The target is the Lipocalin-like domain-containing protein from Hirschia.

Target sequence: MTAKSSFLKSKILLSTIAFSTIATIFPTAAQAEDAREHVSTNIAGAWVFETGSYNQGRCNLTGRMTIMATPQPNAYTCEFTTYERCPGQYGEVEQTCSLLIDGDEAAFVSQIENIVKQTPQPYGYAPDDWRLTIKSNDEMVGTLESASRAYVLFKRDSAPIS

Starting minibinder: MSEKYKKNVRIEEFKGGLKFIYEDEKGNRVIIRVPKIGNIAFFALKVKTKDGILDFVIPIDSDLPKEKIEELQKKVFEEALEKFIK

Here is the predicted structure of the unmutated complex.
Amino acid sequence: MTAKSSFLKSKILLSTIAFSTIATIFPTAAQAEDAREHVSTNIAGAWVFETGSYNQGRCNLTGRMTIMATPQPNAYTCEFTTYERCPGQYGEVEQTCSLLIDGDEAAFVSQIENIVKQTPQPYGYAPDDWRLTIKSNDEMVGTLESASRAYVLFKRDSAPIS
Amino acid sequence: MSEKYKKNVRIEEFKGGLKFIYEDEKGNRVIIRVPKIGNIAFFALKVKTKDGILDFVIPIDSDLPKEKIEELQKKVFEEALEKFIK
């Protein structure tokens, strides 16, 4: 006996309902606010991040991110700048992102908005997606998911400048 | 969907899936991606108009067949054009 019928989860309902119309897939502010009260951690705010080395240990990525709440309780948007340092190569790229939280896991999807600087000459740059585990209100850890993969640490930006 | 949008639409392959992009001369932009990161899957829809930027995250079942995901992605993209782009 296949046990498929014994597990009727809301995941199936979400995939069916979410594809009807845009109006039916965009929750109201009140709905998002209510559901957010059941989430263990609100990750909105300013963050700084640093990756481990990638590209055979030659490159490193640092940056700053602002994460902003949305009407959806488990969804956020973000803006960030990356500073990529490789031997003889430096890049500074501005990006935006959207993310979804499921439990303590967060998946980020990014879009390049502006290549501020690439020296000594332009080079290819893929959007920097992230897969993070929320460890606490002040710490997230995980991986950069881009052209390269690297471990990353996110910490709250406690700088006094507004 | 509507012929008035088609000249400004392009489709790119990106990270094993499709990225649908609309851009016009008015500065409007609509982009949809479907990231597959671990067990988390969602349509990431971004709409930019003169009125600002709207971001939508639409969770999907990561077990759906690729062809079904692409069909739904296209539908969501087209509905976004009709709703937000004049």

Every complex described here was modelled, so structures and binding outcomes alike are predictions rather than measurements.

## Mutant 1: D61T

D61T made predicted binding much weaker. The binder's D61 sat in a loop and only grazed target S15, yet with threonine there the binder could not be placed reliably. So slight a contact does not explain the loss.

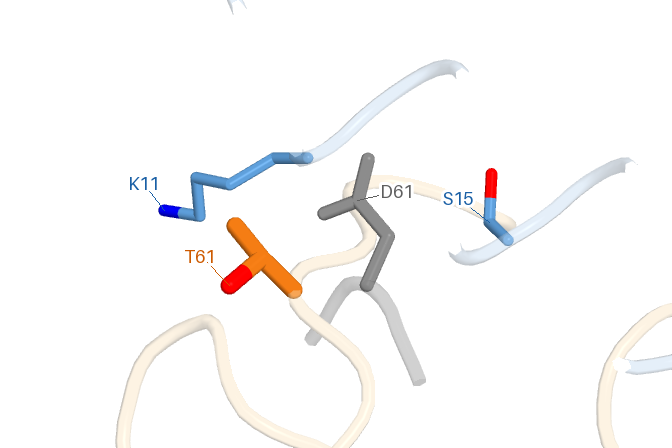
D61T overlaid on the parent's pose, with the old side chain in gray, the new one in orange and target K11 and S15 in blue. Throughout, dashed lines are the polar contacts of just the one model drawn; the text follows the consensus of the predictions, so the two can differ.

## Mutant 2: G17S

With G17S, predicted binding was much stronger. Neither residue at this position in the binder's second strand made a lasting target contact. The binder shifted, however: its I58 and L72 settled against target I22 and I25, and its E79 hydrogen-bonded to target T21. Serine generally suits a strand better than glycine, so it may have acted indirectly by steadying the sheet. This mutant became the parent sequence.

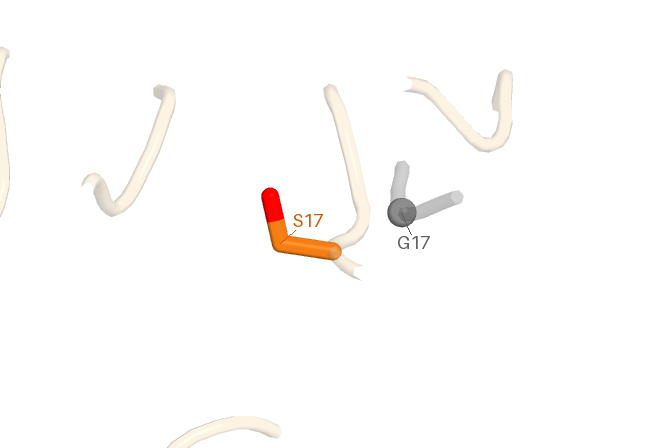
G17S, with no target residue near enough to be drawn.

## Mutant 3: K15H, D51Y, D61M, V76I

Combining K15H, D51Y, D61M and V76I sharply weakened predicted binding. In the parent's loops, K15 had rested against target S146, D51 had made a backbone hydrogen bond to target K9, and D61 had no regular partner. The binder's helical V76 had touched target I22. The mutant gave no trustworthy complex, and the blame cannot be assigned to one mutation.

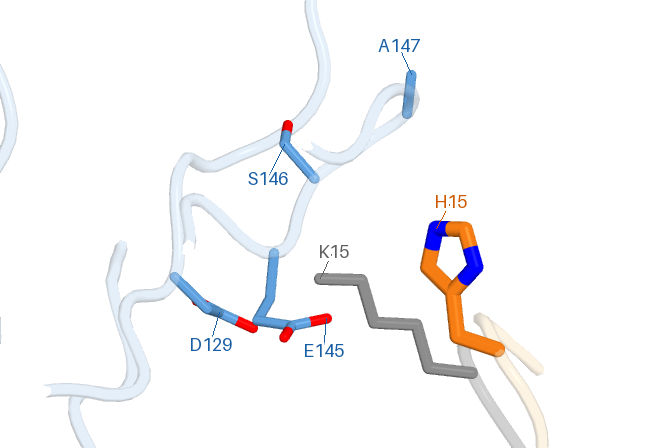
K15H overlaid on the parent's pose, near target D129, E145 and S146.

## Mutant 4: L54I, D63N

L54I with D63N gave stronger predicted binding, and both were carried forward. Neither binder position, 54 in the fifth strand or 63 in a loop, engaged the target consistently before or after. Elsewhere, binder F14 lost its contact with target A126. The contacts offer no explanation for the gain.

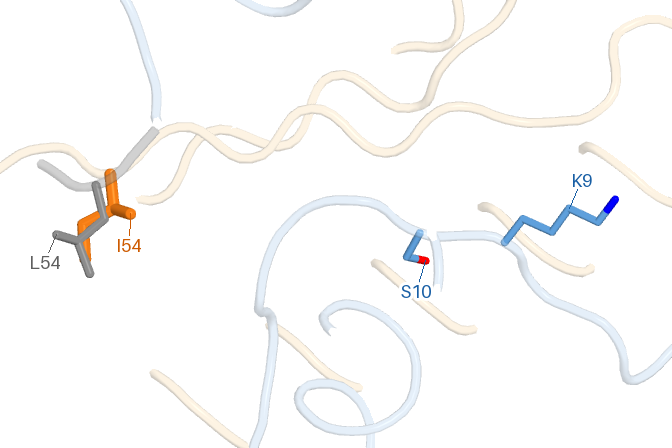
L54I beside target K9 and S10.

## Mutant 5: V57G

Predicted binding was far weaker after V57G. The binder's V57, in the fifth strand, had nestled against target A75 and L100, and with glycine no dependable binding mode emerged. Removing the side chain probably cost that hydrophobic contact and may also have loosened the strand.

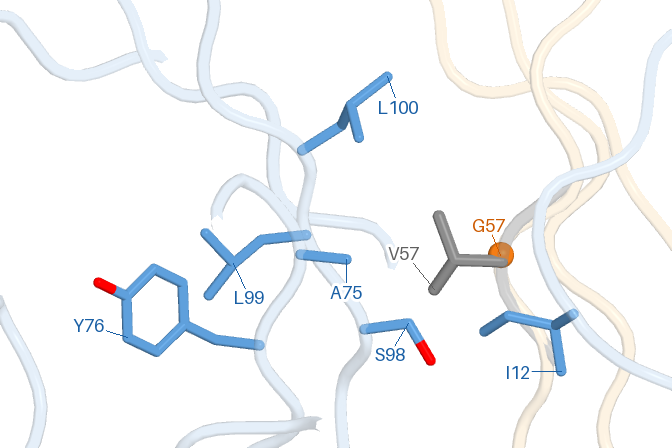
V57G overlaid on the parent's pose, facing target A75, S98 and L100.

## Mutant 6: V57Y

V57Y also left predicted binding much weaker. The binder's placement was again uncertain, so no new contacts could be trusted. With both glycine and tyrosine failing, the patch at target A75 and L100 seems to need a compact hydrophobic side chain, large enough to reach it without crowding it.

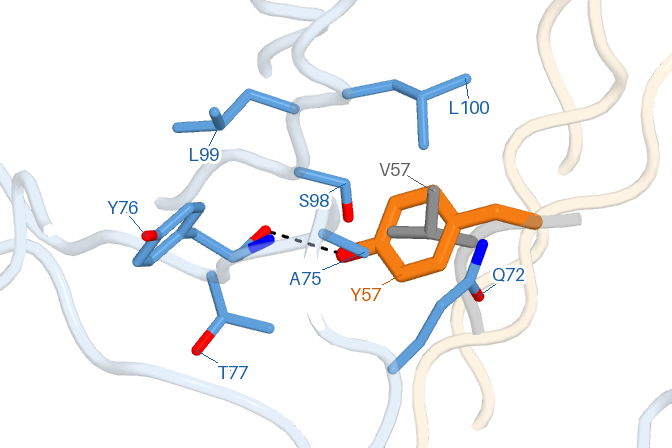
V57Y among target Q72, A75, T77, S98 and L100.

## Mutant 7: I37Y, F84L

The pair I37Y and F84L strengthened predicted binding, giving the next parent sequence. The binder's loop residue I37 had lain against target A107 and R131. Tyrosine kept both, reached target D129 and E145, and hydrogen-bonded to D129. Binder K15 also gained a salt bridge to target E145, and binder F14 again met target A126.

Position 84, in the binder's helix, had no persistent contact either way. Tyrosine, with a ring for packing and a hydroxyl for the charged surroundings, is thus the likelier contributor, but it was not tested alone.

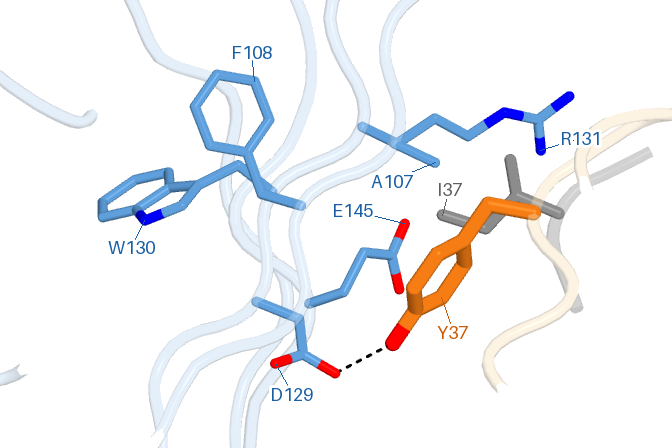
I37Y with target A107, D129, R131 and E145.

## Mutant 8: I40V, K46S

I40V plus K46S made predicted binding far weaker. The binder's loop residue I40 had fitted against target L100, D102, E105, A106 and A107, while its K46, in the fourth strand, had hydrogen-bonded to target T96. The mutant could not be positioned with confidence. Valine may be too short to fill isoleucine's place, though this pair did not separate the two effects.

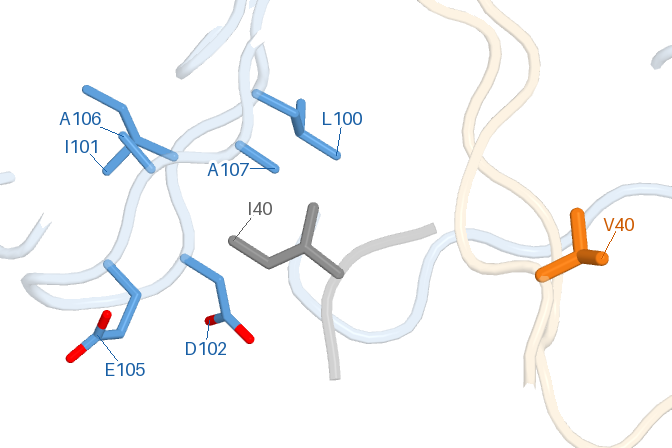
I40V overlaid on the parent's pose, beside target L100, D102, E105 and A107.

## Mutant 9: I54E, D55N

Predicted binding weakened with I54E and D55N. In the binder's fifth strand, position 54 traded a hydrophobic contact with target L13 for a salt bridge to target K11, while position 55 stayed against target T77. The binder shifted, and its K46 paired with target E113. New salt bridges were not enough here, perhaps because exposed charges already interact well with water.

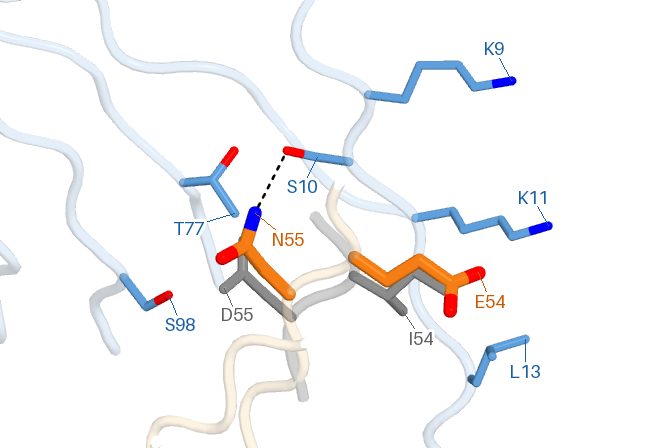
I54E and D55N near target K11, L13, T77 and S98.

## Mutant 10: Y37L, D55N

Y37L together with D55N produced much weaker predicted binding. The binder's L37 still touched target A107 and E145, but lost tyrosine's contacts with R131 and D129, including the hydrogen bond. Binder N55 remained on target T77. In the shifted complex, binder K15 lost its salt bridge to target E145, while binder K46 gained one to target E113. The losses may have outweighed that gain in this setting.

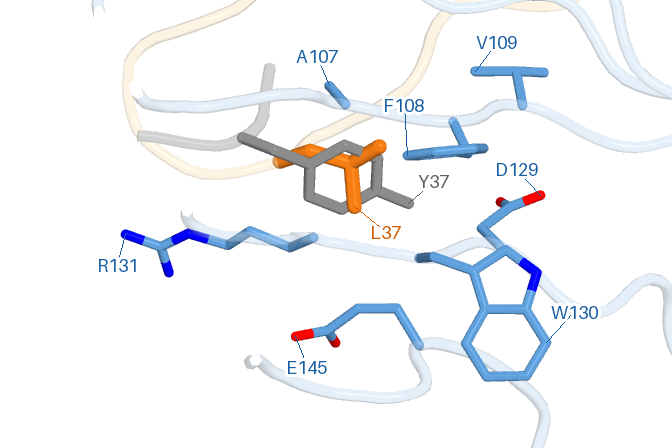
Y37L facing target A107, D129, R131 and E145.

## Mutant 11: Y37L, K46S, D55N, L84F

With Y37L, K46S, D55N and L84F, predicted binding was stronger, and all four entered the parent sequence. The binder shifted, placing its L37 against target A107 and R131. Binder S46 lay against target Q111, giving up lysine's hydrogen bond to target T96. Binder N55, still on target T77, now hydrogen-bonded to T96 and the backbone of target C97. The restored F84 made no lasting contact.

Elsewhere, binder K15 switched its salt bridge from target E145 to D129 and bonded to the E145 backbone, and binder R29 bonded to the backbone of target I112.

Only K46S and L84F distinguished this sequence from mutant 10. A plausible reading is that the small serine freed target T96 for N55, although a role for F84 cannot be excluded. Either way, the value of a mutation depended on its companions.

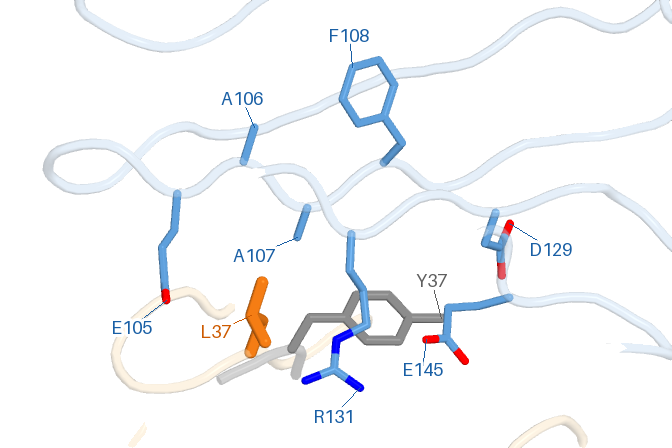
Y37L alongside target A107, D129, R131 and E145.

## Mutant 12: F84S

F84S left predicted binding about the same and was not kept. Where the binder's F84 had no regular partner, serine brushed target I17, and a shift brought binder F56 against that residue too. These contacts apparently added little overall.

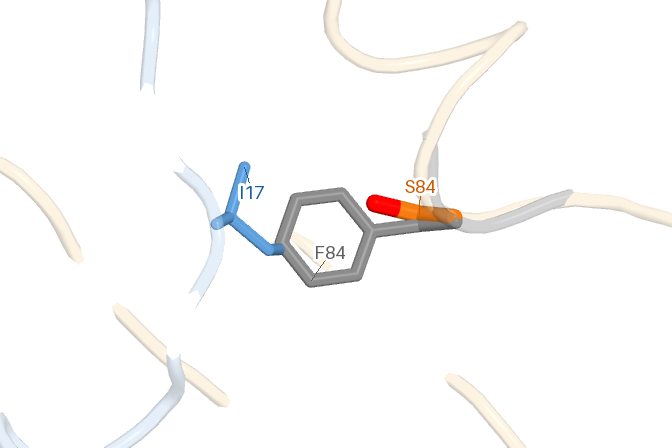
F84S near target I17, with the parent overlaid on the new pose.

## Mutant 13: I31M, I54V

Predicted binding hardly changed with I31M and I54V, so the parent sequence stood. In the binder's third strand, methionine lay more fully against target Q111 than isoleucine had, while position 54 lost a glancing contact with target L8. The binder shifted, but these small changes seem to have cancelled out or mattered little.

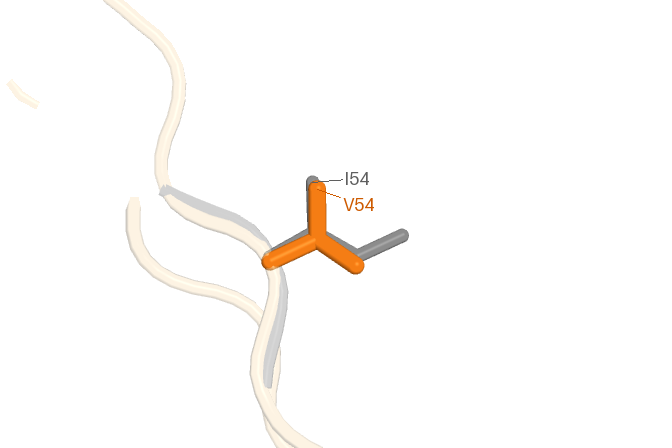
I54V with the parent overlaid on the new pose and no target residue close enough to draw.

## Mutant 14: K48Q, F56L, D61V, V76A

K48Q, F56L, D61V and V76A together made predicted binding far weaker. The binder's K48, in the fourth strand, had formed a salt bridge with target E113, whereas glutamine bonded to the backbone of target Y125 in a different binding arrangement. Binder position 56 lost its light touch on target S98, binder V61 skimmed target I25, P27 and Q31, and position 76 still lacked a steady partner. Losing the salt bridge may have hurt, but no mutation was isolated.

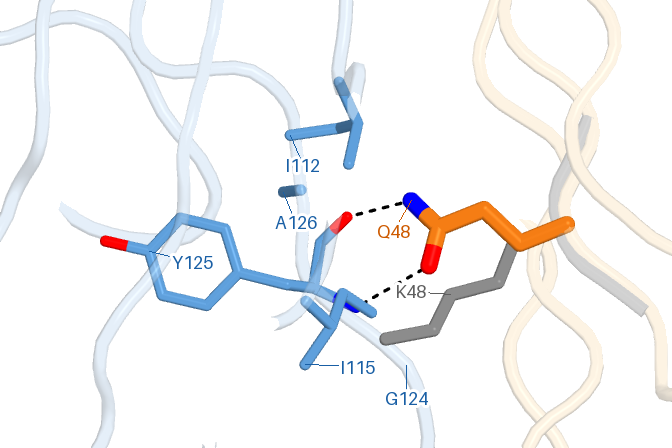
K48Q near target I112, I115 and Y125, with the parent overlaid on the new pose.

## Mutant 15: P35A, I60V

After P35A and I60V, predicted binding was essentially unchanged, and neither was retained. Both were in binder loops: alanine touched target V109 more lightly than proline had, and position 60 made no consistent contact either way. As the binder shifted, its F42 reached target V109 and its P59 left target L100, possibly an even hydrophobic trade.

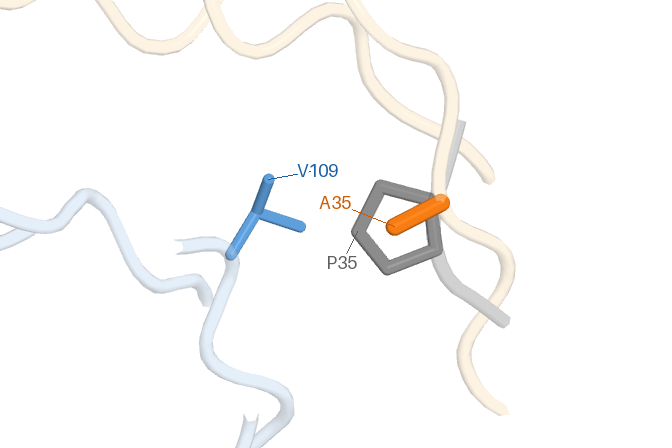
P35A next to target V109.

## Mutant 16: F56D, I60T

Weaker predicted binding followed F56D and I60T. Binder position 56 remained marginal, grazing target Q72 as well as S98, and position 60 still had no stable partner. A shift brought binder F42 onto target V109, but binder R29, K48 and N55 lost their polar links to target I112, E113 and C97, respectively. Making two hydrophobic residues polar may have disturbed how the sheet sat.

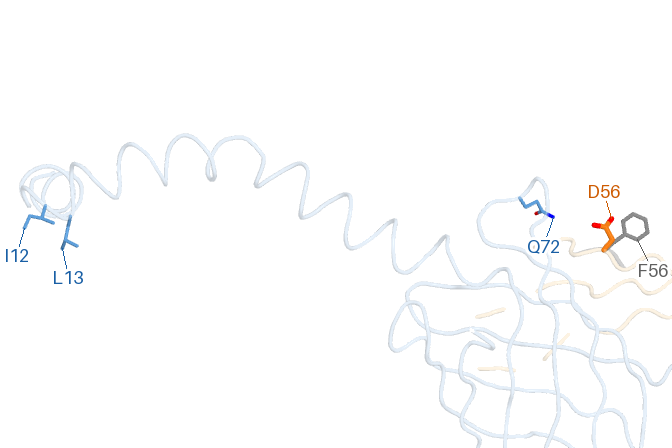
F56D near target I12, L13 and Q72.

## What this target wants

The best design was mutant 11, with much stronger predicted binding than the start and a confidently modelled interface. Its net mutations were G17S, I37L, K46S, L54I, D55N and D63N.

Final sequence: MSEKYKKNVRIEEFKGSLKFIYEDEKGNRVIIRVPKLGNIAFFALSVKTKDGIINFVIPIDSNLPKEKIEELQKKVFEEALEKFIK

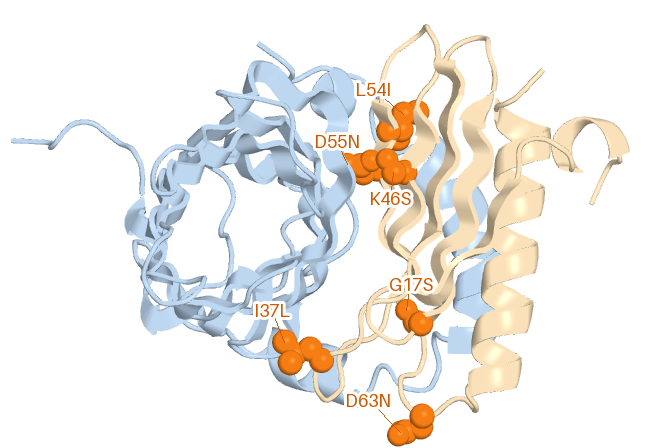
The final complex, with the target in pale blue, the binder in pale orange and side chains that differ from the start as orange spheres.

The predictions favor hydrophobic side chains over target A75, L100, A107 and V109, supplied by binder P35, L37, I40, F42, A44, V57 and P59. Position 57 appears to need a compact one, while position 37 accepted tyrosine or leucine depending on the rest of the sequence.

Around that patch, they favor positive charges: binder K15 and R33 facing target D129, and binder R29 and K48 facing target E113. Binder N55 reached target T96 and C97 only in designs that also had the small S46. Serine was strongly preferred to glycine at binder position 17, despite making no steady contact.

The predictions argue against glycine or tyrosine at binder position 57 and threonine at 61. Shortening I40, replacing K15 or K48, and putting acidic residues at 54 or 56 also look risky, although each was tested only alongside other mutations.